# Reshaping a minibinder against a Streptomyces ACT domain protein

Our target is an ACT domain-containing protein from Streptomyces, possibly just one domain of it. The site spans several strands, a neighbouring helix and the loops around them.

Here is the target: MGTGKRQRLRVLSSRLMVELLPEEAVASALTRAWWALVRGPEGLTVIHEVPDAADPTGAVELWAGLYGENAHELDVPGMLVALLEPLGHAGVPVFVASTFDSDVVLVPVARFEDAERALKAAGHEVVGGH

And here is our starting minibinder, 78 residues long: MIEVYIYQFDPDTLLVRVRSDDRVRPAAAYRRPDGSIRLFDRRDTLSPELRARVEAIVRRAFADEPFDPGSLRRYELQ

The predicted pose of the binder on its target:
């Protein structure tokens, strides 16, 4: 059961946070290194890069971003599901934001090794993950 | 013991995490242009007493004026 949807995933150099803010905070959110701003019924969902200041306490959940590159893959239907299915089977939580040409898939930093293993076992390349 | 972590998102927005035992409750605080401060706890997870204490901490964090962007401050509740 092969698939032609194997991808090269680049691990983003910055860690990410996912936040829920009230909609009136949109102007503040625009001043940050944001990846996504999504207005939903609950409020404003913000995905943003965390500066290199450490979170030594572990109190704030950080996410690693995996961005699909299409250097060797055709732009075909099911590209996102090809990433999410192995992560789901591995029990890895995800958050997703799509761009015009690709997707960024977020996994908890604490689960990154599990995620990397599951994606590689599914035939994907994962680069930059240290 | 209850701990409150505040991450400086920007000068007028703080990300708030209230930790007790193994549970972390997320919230946000923002300062409106008129100077008023709002604590946003969409899931309504903070009891009225805890909310009041967290609000006091948030007011103090805003009054201390900006700490390093991206830094985290820790407060203990008794």
């Amino acid at each position: 059961m092969g698939t032609g949807k194997r991808q090269r995933l680049r691990v983003l150099s910055s860690r990410l946070m996912v936040e829920l803010l009230p909609e009136e905070a949109v102007a503040s959110a625009l001043t940050r290194a944001w990846w996504a701003l999504v207005r939903g019924p609950e409020g404003l969902t913000v995905i943003h890069e965390v500066p290199d200041a450490a979170d030594p306490t572990g109190a704030v959940e950080l996410w690693a971003g995996l961005y699909g590159e299409n250097a060797h893959e055709l732009d075909v239907p099911g590209m996102l599901v090809a990433l999410l299915e192995p992560l789901g089977h591995a029990g890895v939580p995800v958050f997703v934001a799509s761009t015009f040409d690709s997707d960024v898939v977020l996994v908890p930093v604490a689960r990154f090794e599990d995620a990397e293993r599951a994606l590689k076992a599914a035939g994907h390349e994962v680069v930059g993950g240290h | 013991m209850i701990e409150v972590y505040i991450y400086q998102f920007d000068p007028d927005t703080l990300l708030v995490r209230v930790r007790s035992d193994d549970r972390v409750r997320p919230a946000a605080a923002y300062r409106r242009p008129d100077g008023s401060i709002r604590l946003f706890d969409r899931r309504d997870t903070l009891s009225p007493e805890l909310r009041a204490r967290v609000e006091a901490i948030v007011r103090r964090a805003f009054a201390d004026e900006p700490f390093d962007p991206g830094s985290l401050r820790r407060y203990e509740l008794q």

Every structure and binding outcome you'll meet is a computer prediction, not a measurement. Each mutant is built on the best design so far, which I'll call the template, and compared with it.

## The helix and the strand beside it

We begin with D10N, in the binder's first strand, which is predicted to outperform the starting design. The aspartate hydrogen-bonds to S28 on the target's helix. Asparagine keeps that bond, adds bonds to the target's S28 backbone and T31, and rests against target R32. Binder D12 now bonds to S28 too. An amide can donate as well as accept hydrogen bonds, which probably suits this polar spot. We carry D10N forward.

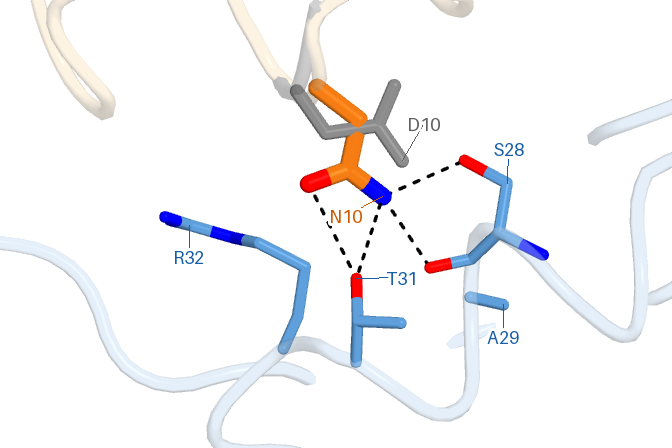
D10N beside target S28, T31 and R32, with the old side chain gray, the new one orange and target residues blue. Only one of the repeated predictions is pictured each time, with dashes for its possible hydrogen bonds; the text goes by what most predictions agree on, which may be fewer bonds.

F40N, in the fourth strand, gives a predicted loss of affinity. Phenylalanine lies across target L20, L21 and P22, whereas asparagine reaches only P22. A small polar group presumably leaves that greasy patch poorly covered, so F40 stays.

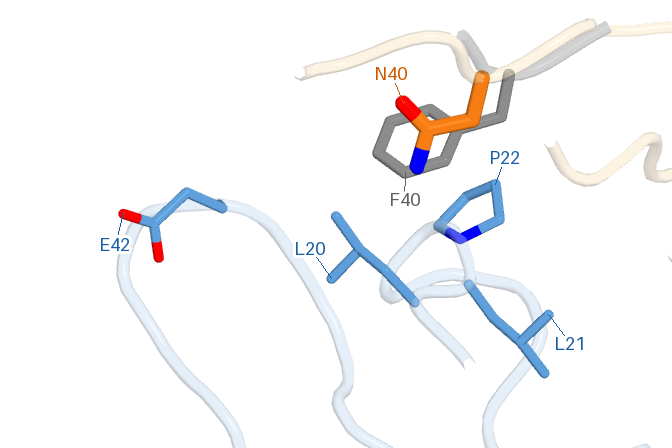
F40N with target L20, L21 and P22.

## The loop around target A59 and the strand surface

The Y5N mutant, in the first strand, is expected to bind about as well as the template. Tyrosine leans on target T57 and A59; asparagine just grazes A59. Binder L72 picks up contact with A59, while binder R19 loses its hydrogen bond to the T57 backbone. The ring seems dispensable, but a tie leaves the template unchanged.

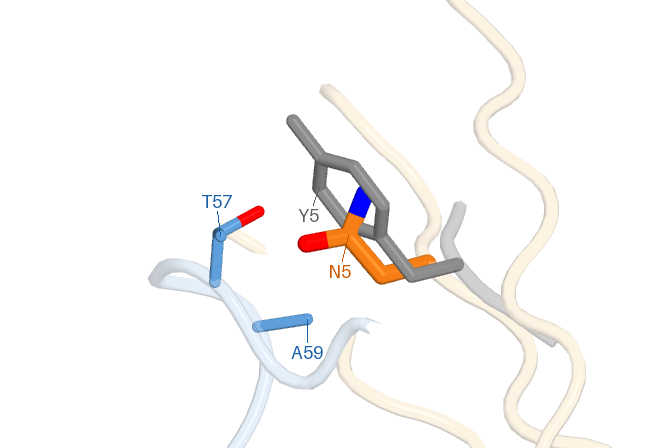
Y5N with target T57 and A59.

For Y5L together with D12N, the model reports impaired binding. Leucine keeps target A59 but lets go of T57, and binder loop residue 12 loses its hydrogen bond to target S28. We can't assign the drop to either swap alone, and we keep neither.

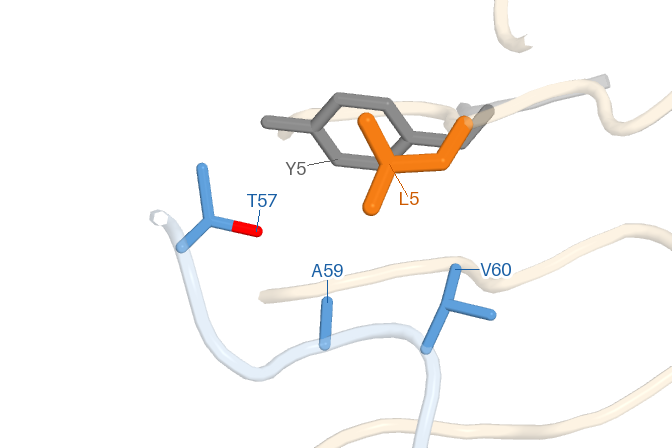
Y5L with target T57, A59 and V60.

Here's what R17Q does in the second strand: it lowers predicted affinity. Arginine forms a salt bridge with target E19, while neutral glutamine merely brushes target A59. Binder R19 also loses its bond to target T57. Giving up these interactions with little in return may be the cost.

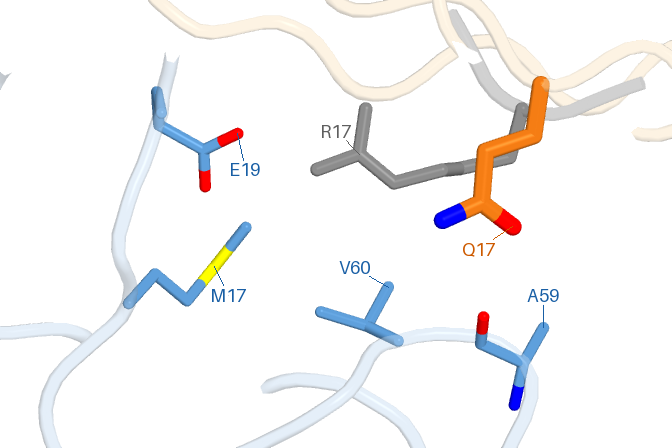
R17Q with target M17, E19 and A59.

Back in the fourth strand, F40W is predicted to underperform the template. Tryptophan covers target L20, L21 and P22, just as phenylalanine does, and binder N10 gains contact with target S28. The contacts don't explain this loss.

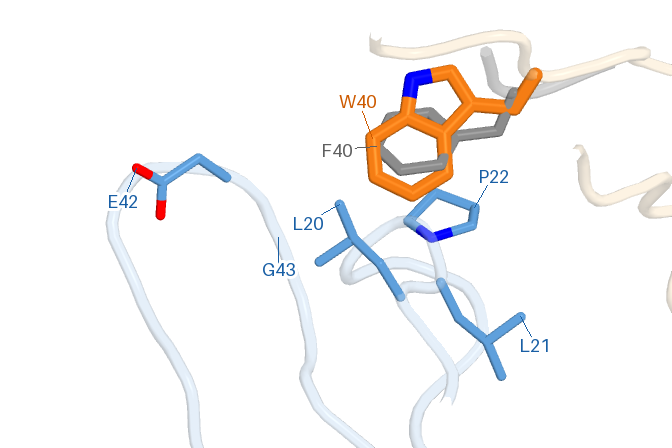
F40W with target L20, L21 and P22.

## Around target L21 and E19

The T13I mutant, in the second strand, is predicted to bind more strongly than the template. Threonine touches target L21 and hydrogen-bonds to S28. Isoleucine trades that bond for a snug position against L21, S28 and A29. Meanwhile binder F9 loses contact with L21, and binder D12 loses its bond to S28. I'd infer that this niche between strand and helix prefers a nonpolar side chain. T13I joins the template.

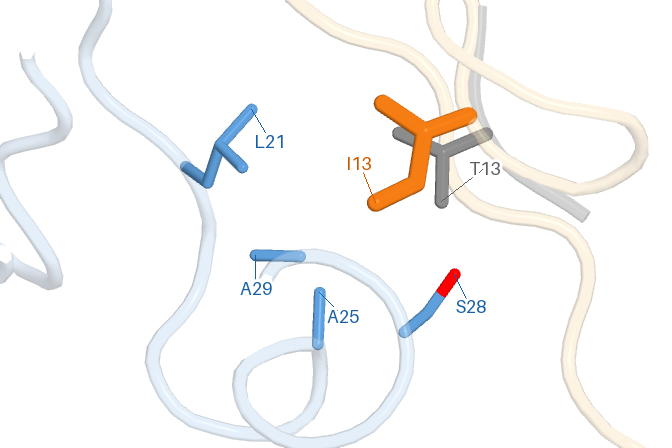
T13I with target L21, S28 and A29.

For A28Q, in the binder's third strand, the model returns weaker binding. Alanine hardly reaches target L20 and L21; glutamine contacts both and hydrogen-bonds to target E19. So added contact can accompany a worse prediction. Perhaps confining a flexible polar group beside leucines is costly, but the contacts alone don't tell us.

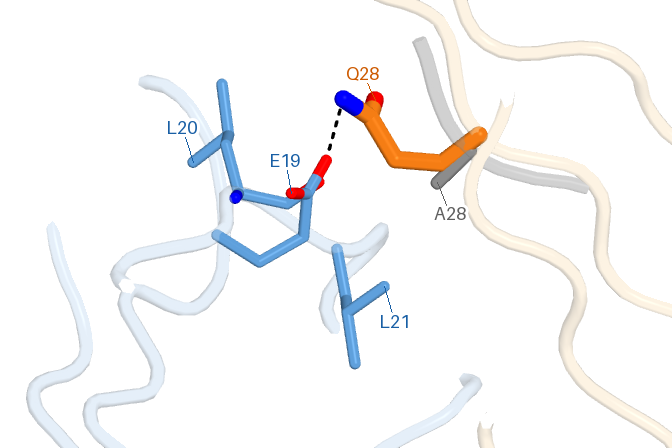
A28Q with target E19, L20 and L21.

What does R17S do? It leaves predicted affinity about the same. The salt bridge to target E19 goes, but serine hydrogen-bonds to the backbone of target A59. That may supply compensation that glutamine lacks, although the template has also changed between these mutants. We keep arginine.

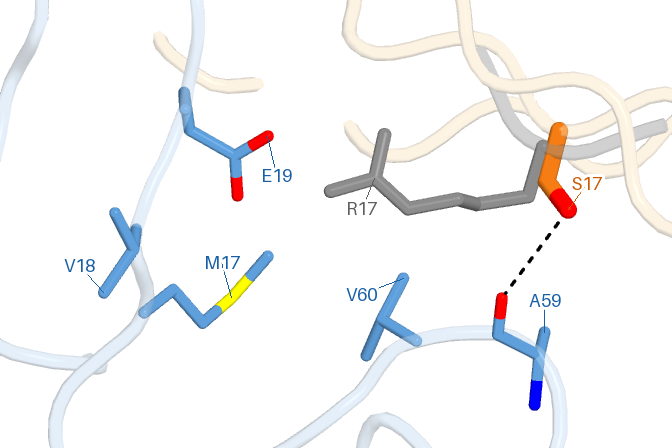
R17S with target E19 and A59.

## Loops on both sides of the interface

D12E, in a binder loop, is predicted to match the template. Aspartate now only skims target S28, and the longer glutamate restores a hydrogen bond there. That bond apparently adds little in this setting.

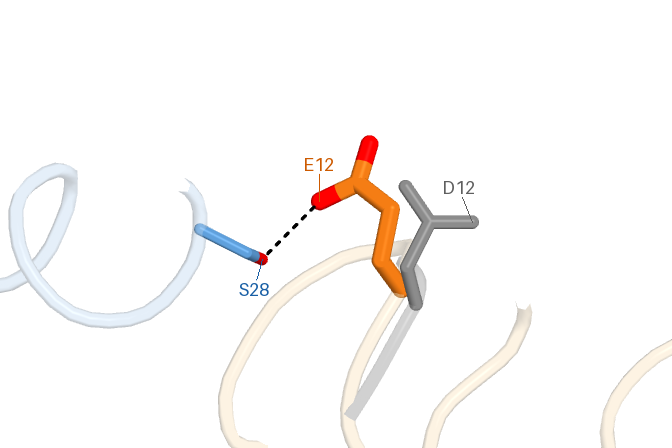
D12E with target S28.

Y5S comes out level in predicted affinity. Serine gives up the tyrosine's contact with target T57 and scarcely meets A59, again suggesting that little depends on the ring.

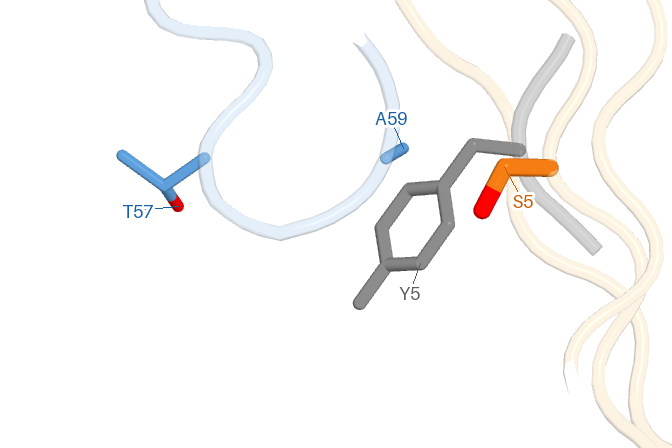
Y5S with target T57 and A59.

The R42P mutant, in another binder loop, is computed to be a stronger binder than the template. Arginine touches target L20 and E42 and hydrogen-bonds to the E42 backbone. Proline retains only L20, so the contacts don't account for the gain. Its ring restricts the backbone and might hold the loop in a useful shape. We carry R42P forward.

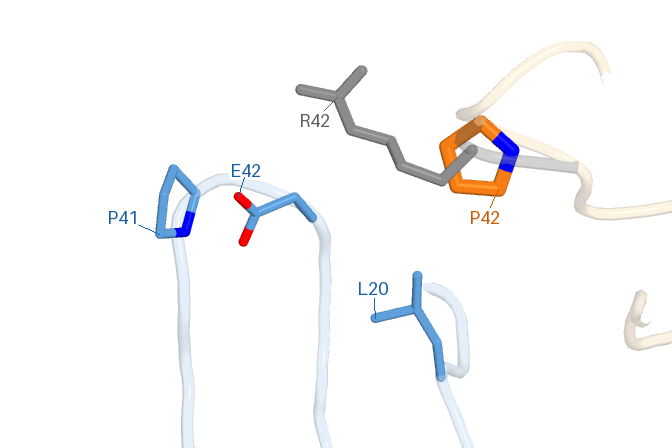
R42P with target L20, P41 and E42.

## From the helix across to target V60

For N10L, modelled binding is essentially unaltered. Asparagine's hydrogen bonds to target S28 and T31 give way to leucine resting against target S28 and R32. Binder D12 regains its bond to S28, while binder F9 and I13 lose touch with target A29. These changes plausibly offset one another, and N10 stays.

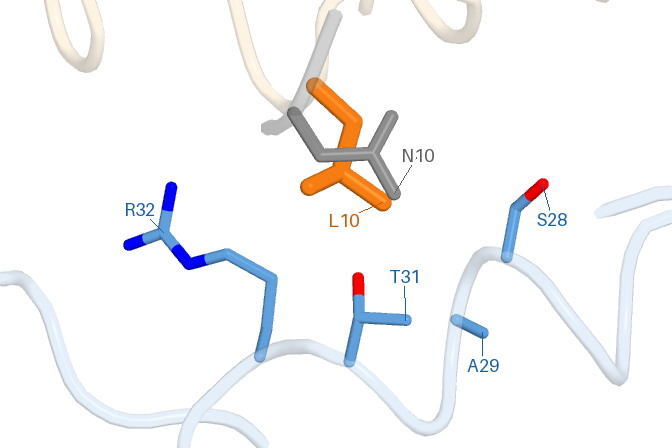
N10L with target S28, T31 and R32.

Here's what L72W does in the fifth strand: it keeps predicted affinity roughly unchanged. Leucine sits against target V60, and tryptophan reaches target M17 as well. But binder Y7 loses M17, and binder R19 loses its bond to target T57, so the larger ring may simply exchange one contact for another.

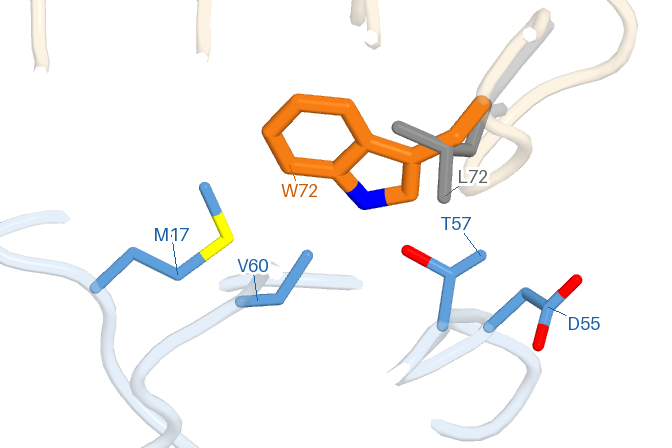
L72W with target M17, T57 and V60.

The pair F9L and L72Q is predicted to stand level with the template. At position 9, in the first strand, leucine keeps target H48 and the backbone hydrogen bond to target R32, but loses the ring's packing against A29 and R32. At position 72, contact shifts from target V60 to P56. Binder Y5 and R19 both lose target T57. The surviving backbone bond may cushion the change, though we can't separate the swaps. Neither is kept.

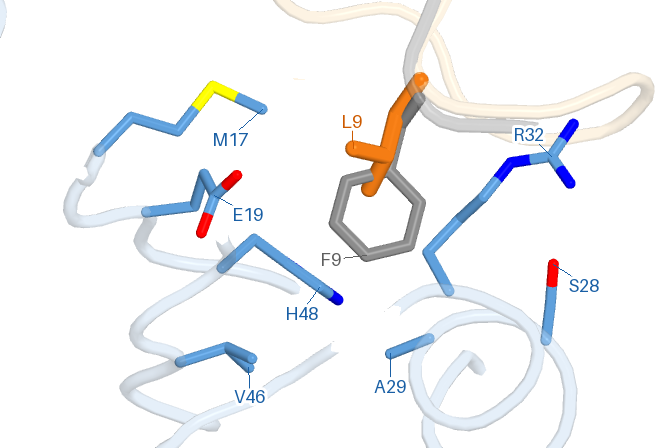
F9L with target A29, R32 and H48.

Y5D gives parity in predicted affinity. Aspartate retains target A59 but not T57. Binder L72 picks up T57, and binder R19 loses its bond there. Even a negative charge seems tolerated at position 5, but the template keeps its tyrosine.

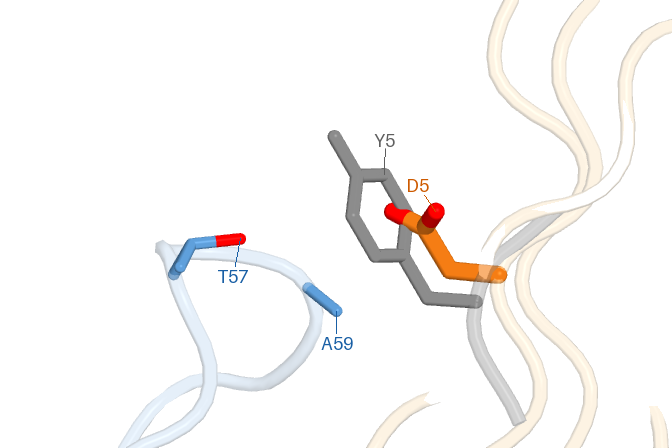
Y5D with target T57 and A59.

## The target's glutamates and P22

The mutant combining P26R and R38L is expected to bind more strongly than the template. In the third strand, proline makes no lasting target contact. Arginine there forms salt bridges with target E19 and E61 and hydrogen-bonds to the target's V18 backbone. Binder R17 also gains a bridge to E61.

In the fourth strand, R38L exchanges a salt bridge to target E24 for nonpolar contact with target P22. Positive charge plausibly suits the paired glutamates, and leucine the proline ring, but neither swap is tested alone. We keep both.

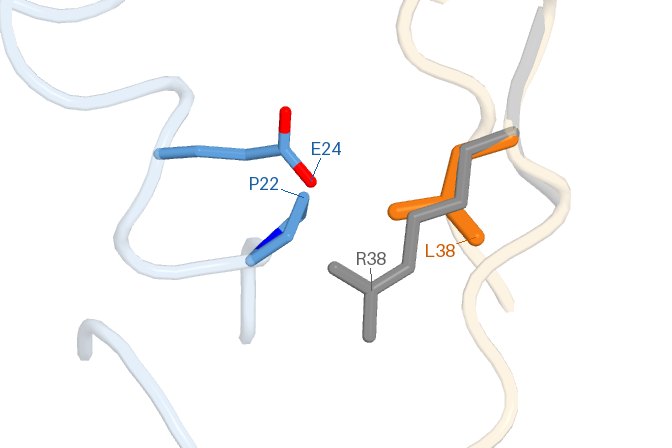
R38L with target P22 and E24.

## The interface as a whole

That mutant is our best design overall. It carries D10N, T13I, P26R, R38L and R42P, its modelled interface is confident, and its predicted binding is far better than the starting design's.

Here is its sequence: MIEVYIYQFNPDILLVRVRSDDRVRRAAAYRRPDGSILLFDPRDTLSPELRARVEAIVRRAFADEPFDPGSLRRYELQ

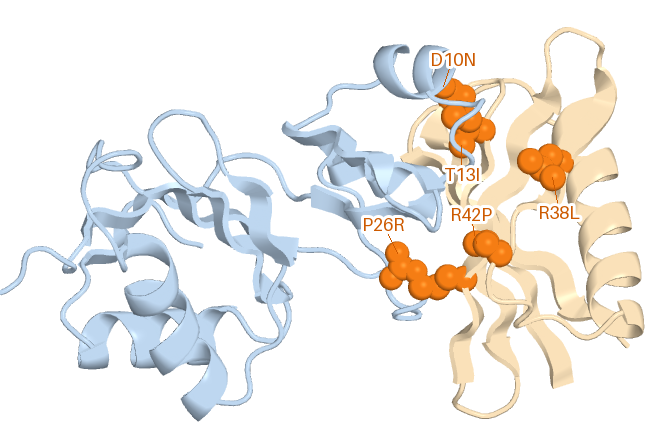
The whole final complex, with the target pale blue, the binder pale orange and side chains that differ from the start as orange spheres.

So what does this target want? The predictions favor nonpolar cover for target L20, L21 and P22, with phenylalanine at binder position 40 and isoleucine at 13 reaching toward the helix. At position 10, facing target S28, they favor an uncharged side chain, asparagine or leucine. They also favor proline at binder position 42, and the combination of leucine at 38 with arginine at 26, which joins binder R17 opposite target E19 and E61.

Binder position 5 accepts several small polar residues, and the swaps at 9 and 72 make little predicted difference. The predictions steer us away from asparagine or tryptophan at binder position 40, glutamine at 17 or 28, and Y5L paired with D12N. Across this site, they seem to reward a side chain's fit to the local chemistry more than added contact for its own sake.